# Fitting a minibinder to a gammaproteobacterial ATPase

The starting design is an 86-residue minibinder that lays its N-terminal loop and two helices against a largely helical surface of its target, an ATPase from Gammaproteobacteria.

Target sequence, possibly a single domain: MTTTRARLLLLTAIIGLTLPHASQAARCTEQDWNKALISQQILDQHYNLLASQYNHWLPNFKHAIFLHQEFSRAELQFLWRHNKQDFQAAVTQQLGSVKRAIQEIQQLQHQLNDMPTDVAKQWETWFNIGEACKQAGLMSNAFATELYLKSNKELNDQLDLLHQQLAMMRLRYEYELQILTQVMSMP

Starting design: MSKKILGYIYKQHLKINEIMEKLFVEVMNDPDMTTKEAVVYMAEVLAEKGFPGFDYDEMNDYFAFLLKENGIPFEVDEEGDIILLD

Here is the predicted structure of the unmutated complex.
């Protein structure tokens, strides 16, 4: 451990003055840094809002009763054809509920659609700032950008998970919609 | 975040960099200091100078970052400790 320390005395304080232009537009400046922080806050706020909307909606999915799971197709057809007013009203209410759930999932999917691109752009922004900070010898700033890079990778992973969950839930409701629509259209 | 807080963050990093540039040289020149002792020492000096936000794990990561950026070879063991290499 300690045997290598004396050999490292010559590698102090590399100042970016030897490389006055790191990447064509990127600089380690307060203006660029604060702009990146504002953009980061906007992304984080958008994700938190989307996640909150999803978590508020999630109990509806967890407690949903799917008629195609409770009854066979033959049972649904029999009950529909034999026309007790209460059963037809229940299927009609279920159909409306399923359509609303699909619409709500579609709204969340729409809000999610552009976020992976925005996160990738933000990751690139922090990467370029970090490289400029290293070349300028501002190592505390450069180290801080590594934390933002890691945070944005984690955010991207969370967006992927949310996308997969919304797609799976939508398929479940769309199958219910298909079955109920088929039952209602049979003579 | 307020503009006052945003400007503070960037400027705090500039001040930390000035302190850490000197501290890194100091610990790397001390033949009696282990890497764990260096991490603790740098965190303590930063706290004394008004930057108490670096716990051991964050300072250990910062030390590893500085070693990497200065081309100093090292490994991290299963416990997270830095082991300098030849």
């Amino acid at each position: 451990m300690t045997t290598t320390r004396a050999r490292l005395l010559l590698l102090t304080a590399i100042i970016g003055l030897t490389l006055p232009h790191a990447s064509q537009a990127a600089r380690c400046t307060e203006q660029d840094w604060n702009k990146a922080l504002i953009s980061q806050q906007i992304l984080d706020q958008h994700y938190n809002l989307l996640a909150s909307q999803y978590n508020h909606w999630l109990p509806n999915f967890k407690h949903a009763i799917f008629l195609h799971q409770e009854f066979s197709r033959a049972e649904l057809q029999f009950l529909w054809r034999h026309n007790k007013q209460d059963f037809q009203a229940a299927v009609t209410q279920q159909l409306g509920s399923v359509k609303r759930a699909i619409q709500e999932i579609q709204q969340l999917q729409h809000q999610l659609n552009d976020m992976p691109t925005d996160v990738a752009k933000q990751w690139e922004t922090w990467f370029n700032i970090g490289e400029a900070c290293k070349q300028a010898g501002l190592m505390s700033n450069a180290f801080a950008t590594e934390l933002y890079l890691k945070s944005n990778k984690e955010l991207n992973d969370q967006l992927d998970l949310l996308h997969q969950q919304l797609a799976m839930m939508r398929l479940r409701y769309e199958y219910e919609l298909q079955i109920l629509t088929q039952v209602m259209s049979m003579p | 975040m307020s503009k006052k807080i945003l400007g503070y963050i960037y400027k705090q990093h500039l001040k930390i960099n000035e302190i850490m540039e000197k501290l890194f040289v100091e610990v790397m020149n001390d033949p009696d200091m282990t890497t764990k002792e260096a991490v603790v020492y740098m965190a303590e000096v930063l706290a004394e100078k008004g930057f108490p936000g670096f716990d051991y794990d964050e300072m250990n990561d910062y030390f590893a970052f500085l070693l990497k950026e200065n081309g100093i070879p090292f490994e991290v063991d299963e416990e997270g400790d830095i082991i300098l290499l030849d």

In the binder's loop, Leu6 rests on target Asn34, Leu37 and Ile38. On helix 1, Tyr10 and His13 meet target Trp33, while Asn17 hydrogen-bonds to the target backbone at Gly137 and Met139. On helix 3, Tyr62 and Phe65 cover target Phe143, and Glu69 forms a salt bridge with target Lys134.

All structures and binding effects here come from computation, not experiment. Each round edits the best design so far, called the incumbent.

## The N-terminal loop and helix 1

Round 1 makes K3Y, and predicted binding is stronger. Lys3 has no steady partner, whereas tyrosine lies against target Leu147 and hydrogen-bonds to target Lys150. The binder shifts, moving Leu6 onto target Leu147 and Tyr148. A ring with a polar tip plausibly suits this mixed surface, and the variant becomes the incumbent.

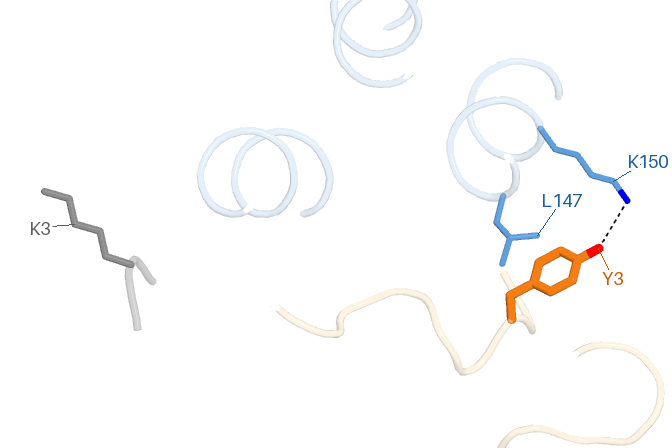
K3Y near target Leu147 and Lys150, with the old binder overlaid on the new pose (old side chain gray, new orange, target blue). Here and below, any dashes link polar atoms that lie close in one sampled model; the discussion ignores those that don't recur across predictions.

In round 2, Y8W/I16A/N17Q is predicted to be highly deleterious. No reliable binding arrangement emerges. In the incumbent, Tyr8 bonds through its backbone to target Trp33, Ile16 touches target Ser140, and Asn17 bonds to the target backbone at Met139 and Ser140. Disturbing any of these could contribute.

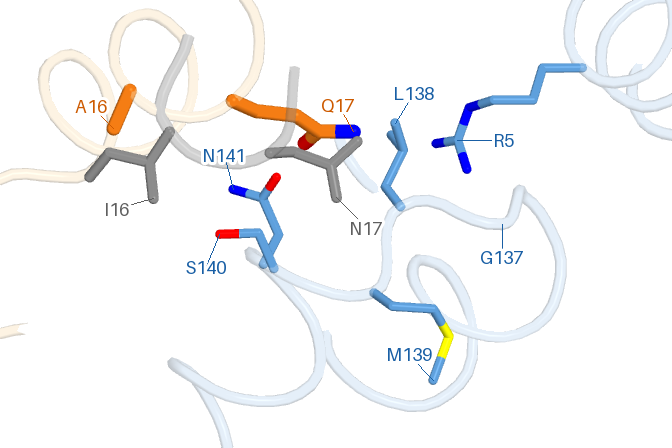
N17Q and I16A beside target Gly137 through Asn141.

Round 3 tries Y8E/H13S/I72W, which is predicted to bind more weakly. Serine lacks the packing of His13 against target Trp33, position 8 loses its backbone bond to that residue, and Trp72 finds no steady partner. Reduced contact with the target tryptophan is a likely cost.

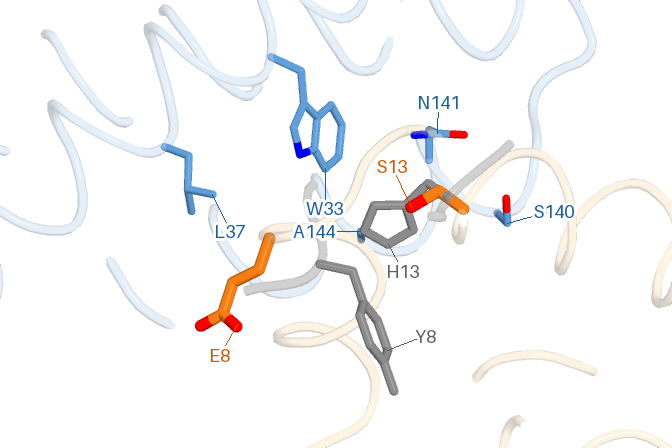
H13S and Y8E with target Trp33, Ser140 and Asn141.

With N17E alone, in round 4, predicted binding is much weaker. The binder can no longer be placed with confidence. Glutamate is longer than asparagine, charged, and unable to donate a side-chain hydrogen bond, so it may fit the target backbone poorly as this incumbent sits.

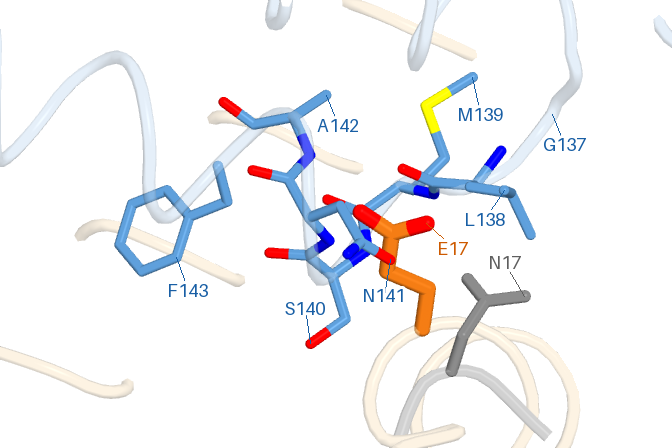
N17E overlaid on the earlier pose, beside target Gly137 through Phe143.

Round 5, G7A/N17Q/Y62Q, is predicted to be severely damaging. It adds a methyl where the Gly7 backbone bonds to target Tyr148, lengthens residue 17, and removes a ring from target Phe143. Without a dependable model of the complex, the cause stays open.

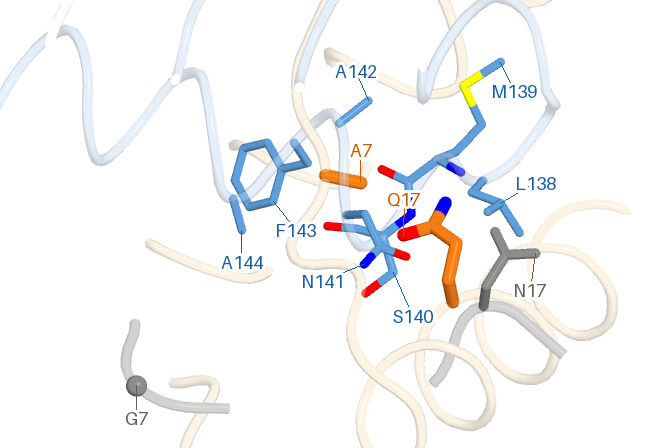
N17Q and G7A overlaid on the earlier pose, with target Leu138 through Ala144.

## The contact faces of helices 1 and 3

The round 6 variant, Y10F/I16V/Y62K, is predicted to bind far more weakly. Its placement is uncertain. Phenylalanine lacks the hydroxyl with which Tyr10 can bond to the backbone of target Cys28, valine shortens the side chain facing target Ser140, and lysine puts a charge where a ring met target Phe143.

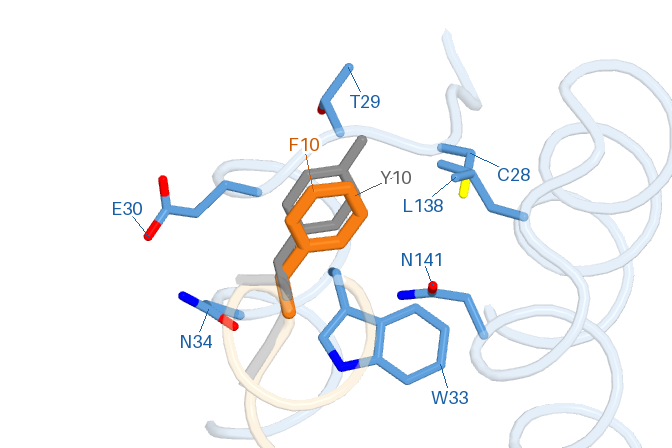
Y10F with target Cys28, Thr29, Glu30 and Trp33.

Round 7 introduces V27A/L66F/E69R, and predicted binding is again much weaker. Positions 66 and 69 both leave target Met139, the salt bridge to target Lys134 disappears, and the binder's loop slips off target Leu147. Position 27 has no steady contact either way. Crowding by phenylalanine or repulsion between arginine and the lysine could explain the shift.

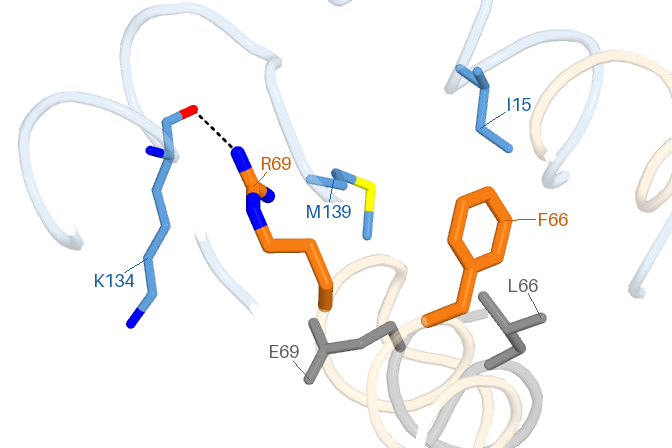
E69R and L66F with target Lys134 and Met139.

Y8S/Y10L/N17Q, in round 8, is predicted to be strongly deleterious. No convincing complex results. Tyr10 normally spreads across target Cys28, Thr29, Glu30 and Trp33, which leucine may cover poorly, although the other edits also alter contact positions.

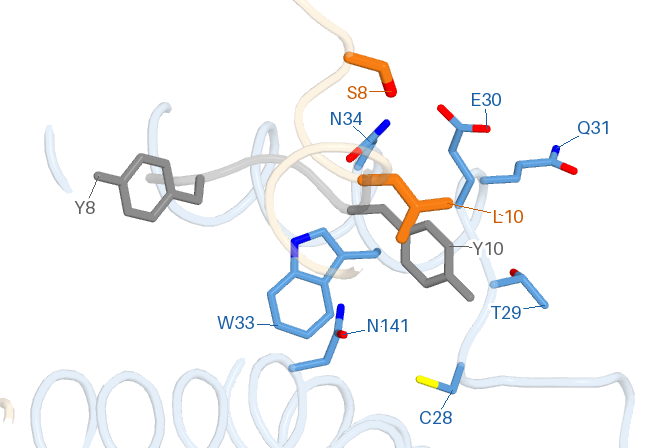
Y10L and Y8S overlaid on the earlier pose, with target Cys28, Glu30 and Trp33.

In round 9, I5P/Y62F/I72F makes predicted binding far weaker. Phe62 keeps the tyrosine's contacts and adds target Met139, while position 72 stays unengaged. Pro5 gives up the hold of Ile5 on target Phe143 and Leu147, and Tyr3 and Leu6 leave that leucine too. Proline's constrained backbone is the likeliest cause, though it is not tested alone.

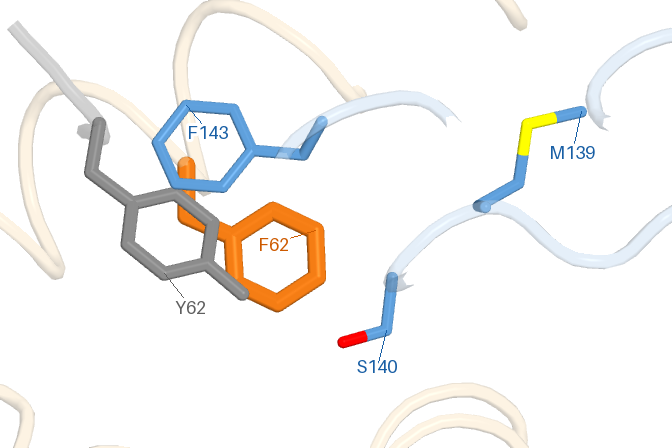
Y62F with target Met139, Ser140 and Phe143.

Round 10 combines Y3L/Y10L/V27F and is predicted to be very damaging. It removes the tyrosines facing target Leu147 and Trp33 and enlarges a residue outside the interface. The pose is unresolved, but losing both rings and their hydroxyls is a reasonable explanation.

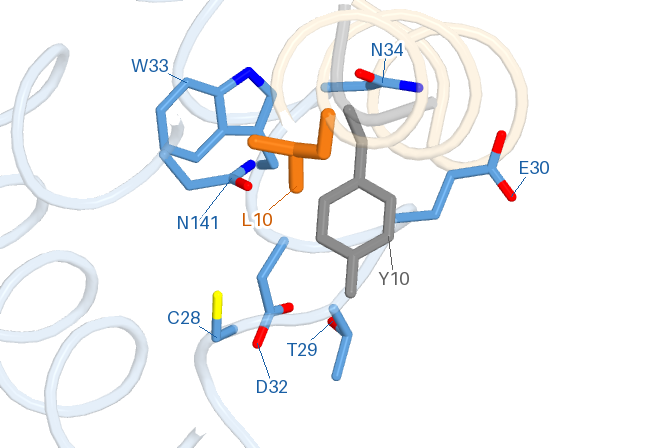
Y10L overlaid on the earlier pose, with target Cys28, Thr29, Glu30 and Trp33.

The single edit of round 11, E69Q, is predicted to be neutral. Glutamine stays against target Met139 but gives up the salt bridge to target Lys134. That bridge appears dispensable, perhaps because removing the charge also eases repulsion from target Glu146. The incumbent still carries only K3Y.

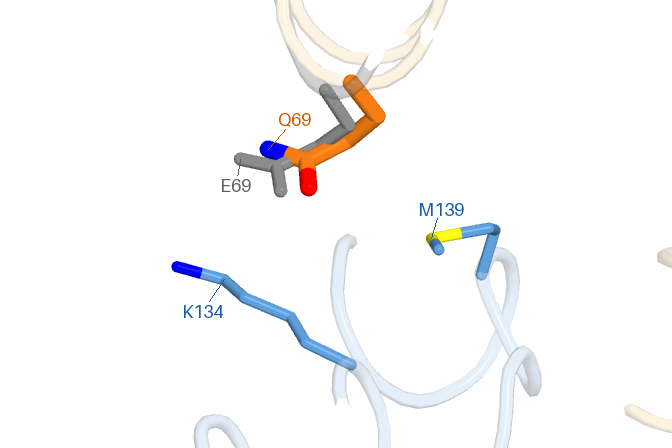
E69Q with target Lys134 and Met139.

For round 12's M33E/Y62F/L66F, predicted binding is much weaker. No trustworthy pose is found. Met33 has no steady target contact to lose, whereas Leu66 rests on target Met139. L66F also features in round 7, suggesting without proving that a ring fits badly there.

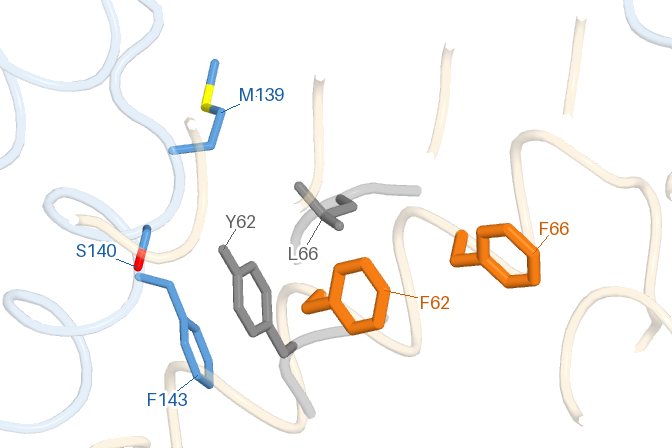
Y62F and L66F overlaid on the earlier pose, with target Met139, Ser140 and Phe143.

## Polar contacts and the patch around target Phe143

Round 13 brings I5H/N17E/Y62F, which is predicted to bind more tightly and becomes the incumbent. His5 trades isoleucine's nonpolar contacts for packing on target Gln40 and Tyr148 and a hydrogen bond to target Asp44. Glu17 bonds to the target backbone at Met139 and Ser140, and Phe62 stays on target Phe143.

Compare round 4, where N17E alone is predicted to be very damaging. Free backbone NH groups at the start of a helix can suit a carboxylate, and the accompanying edits may shift the binder enough for glutamate to use them.

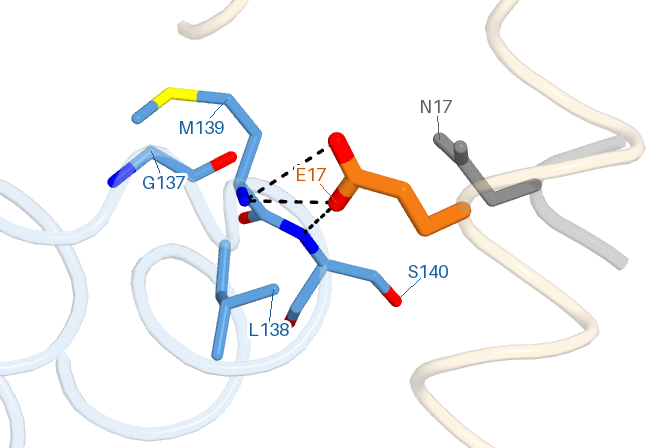
N17E beside target Gly137 through Ser140.

In round 14, I9T/E58I/E69M is predicted to be beneficial, and all three edits carry forward. Ile58 settles on target Phe143, which glutamate only grazes, and Met69 keeps contact with target Met139. Thr9, like Ile9, merely brushes the target. The shifted pose also pairs Lys11 with target Glu30. Better nonpolar matching along helix 3 may contribute, but no edit is isolated.

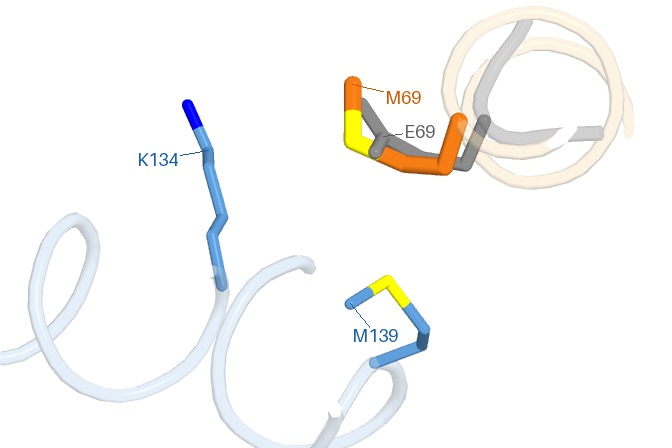
E69M with target Lys134 and Met139.

Round 15 tests K11R/H13S/F65E, and predicted binding is weaker. Arginine preserves the salt bridge to target Glu30. Ser13, however, loses target Trp33, Ser140 and Ala144, and Glu65 retains only target Phe143 from the broad footprint of Phe65. The missing rings probably account for the decline.

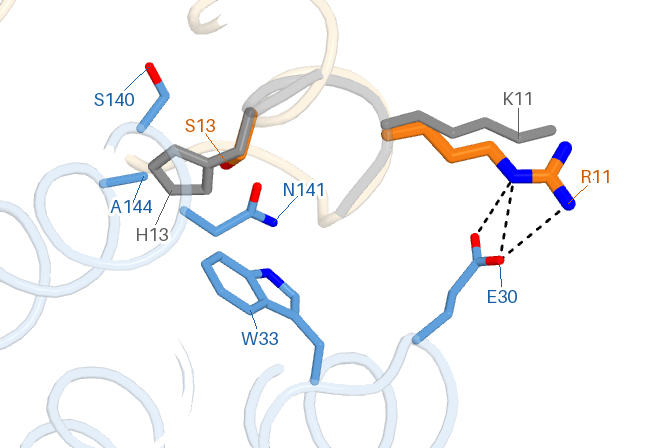
H13S and K11R with target Glu30, Trp33 and Asn141, the old binder overlaid on the new pose.

H5N, in round 16, is predicted to be tolerated, with no clear gain. Asparagine stays on target Tyr148 and hydrogen-bonds to target Ser151 in place of target Asp44. One polar contact seems to substitute for another, and His5 is retained.

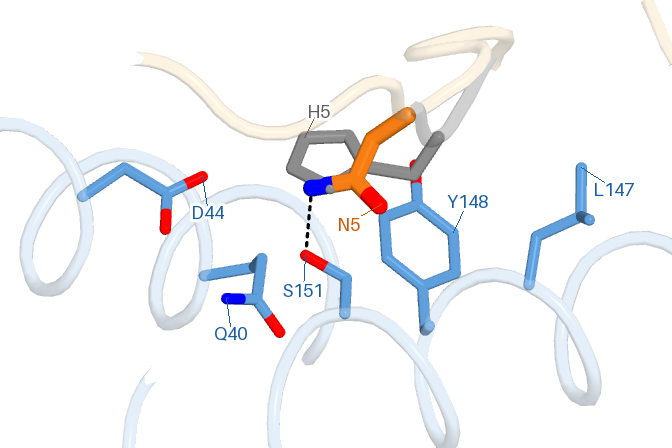
H5N with target Asp44, Tyr148 and Ser151.

Round 17's E17Q/F54M/D61K leaves predicted binding about the same. Gln17 keeps the backbone bonds and adds one to target Gly137, while position 54 still only skims target Phe143. Lys61 remains on that ring but lies near the like charge of target Lys150. Gains and costs may cancel, and the incumbent stands.

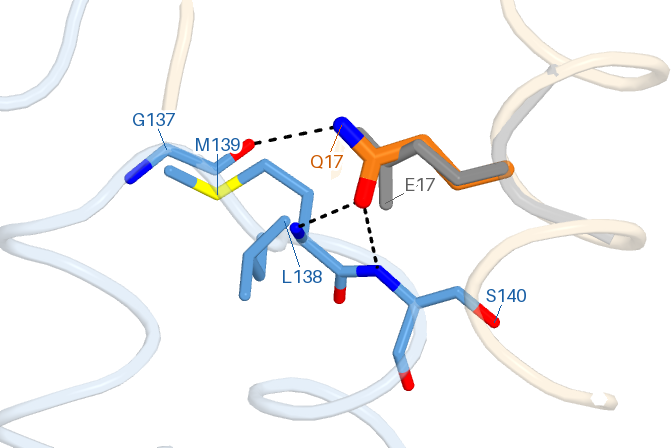
E17Q with target Gly137 through Ser140, the old binder overlaid on the new pose.

Round 18 makes the reversion E17N, which is predicted to be neutral. Asparagine keeps the bonds to the target backbone at Met139 and Ser140 and adds one to target Asn141. The charge at position 17 therefore seems unnecessary, although Glu17 stays.

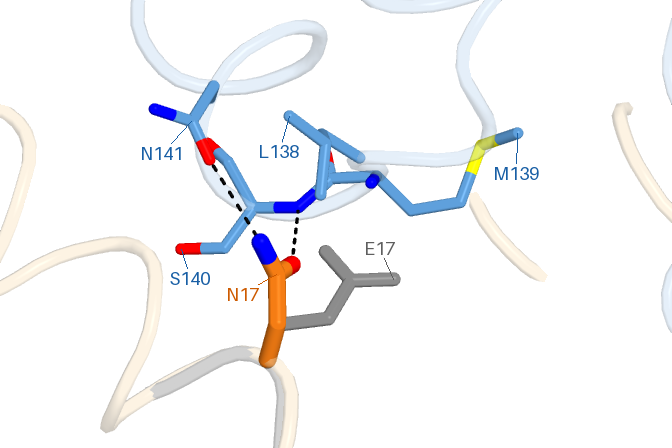
E17N with target Leu138 through Asn141, the old binder overlaid on the new pose.

## The interface as a whole

The best design is the round 14 incumbent, K3Y/I5H/I9T/N17E/E58I/Y62F/E69M, which is predicted to bind far more tightly than the start, with a confidently modelled interface.

Final design: MSYKHLGYTYKQHLKIEEIMEKLFVEVMNDPDMTTKEAVVYMAEVLAEKGFPGFDYDIMNDFFAFLLKMNGIPFEVDEEGDIILLD

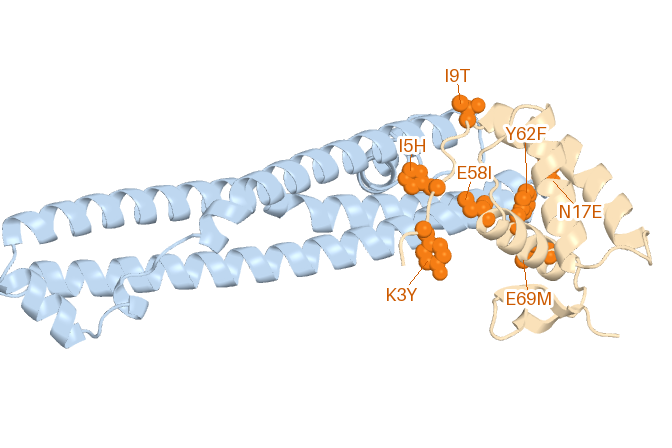
The final complex, with the target pale blue, the binder pale orange and side chains changed from the start as orange spheres.

In the binder's loop, the predictions favor tyrosine at position 3, now against target Ser151, and histidine or asparagine at position 5, with Leu6 resting on target Leu147. On helix 1 they favor the rings of Tyr10 and His13 against target Trp33, and a side chain at position 17 that hydrogen-bonds to the target backbone at Met139 and Ser140. Asparagine serves in both early and late designs, whereas glutamate and glutamine are accepted only in the later ones.

On helix 3, they favor nonpolar cover for target Met139 and Phe143, supplied by Ile58, rings at 62 and 65, Leu66 and Met69. A salt bridge from position 69 appears optional. They disfavor designs that replace Tyr10, shrink His13, put polar chains in place of the rings at 62 or 65, or introduce Pro5, Phe66 or Arg69, although each of these cautions rests on edits made in combination.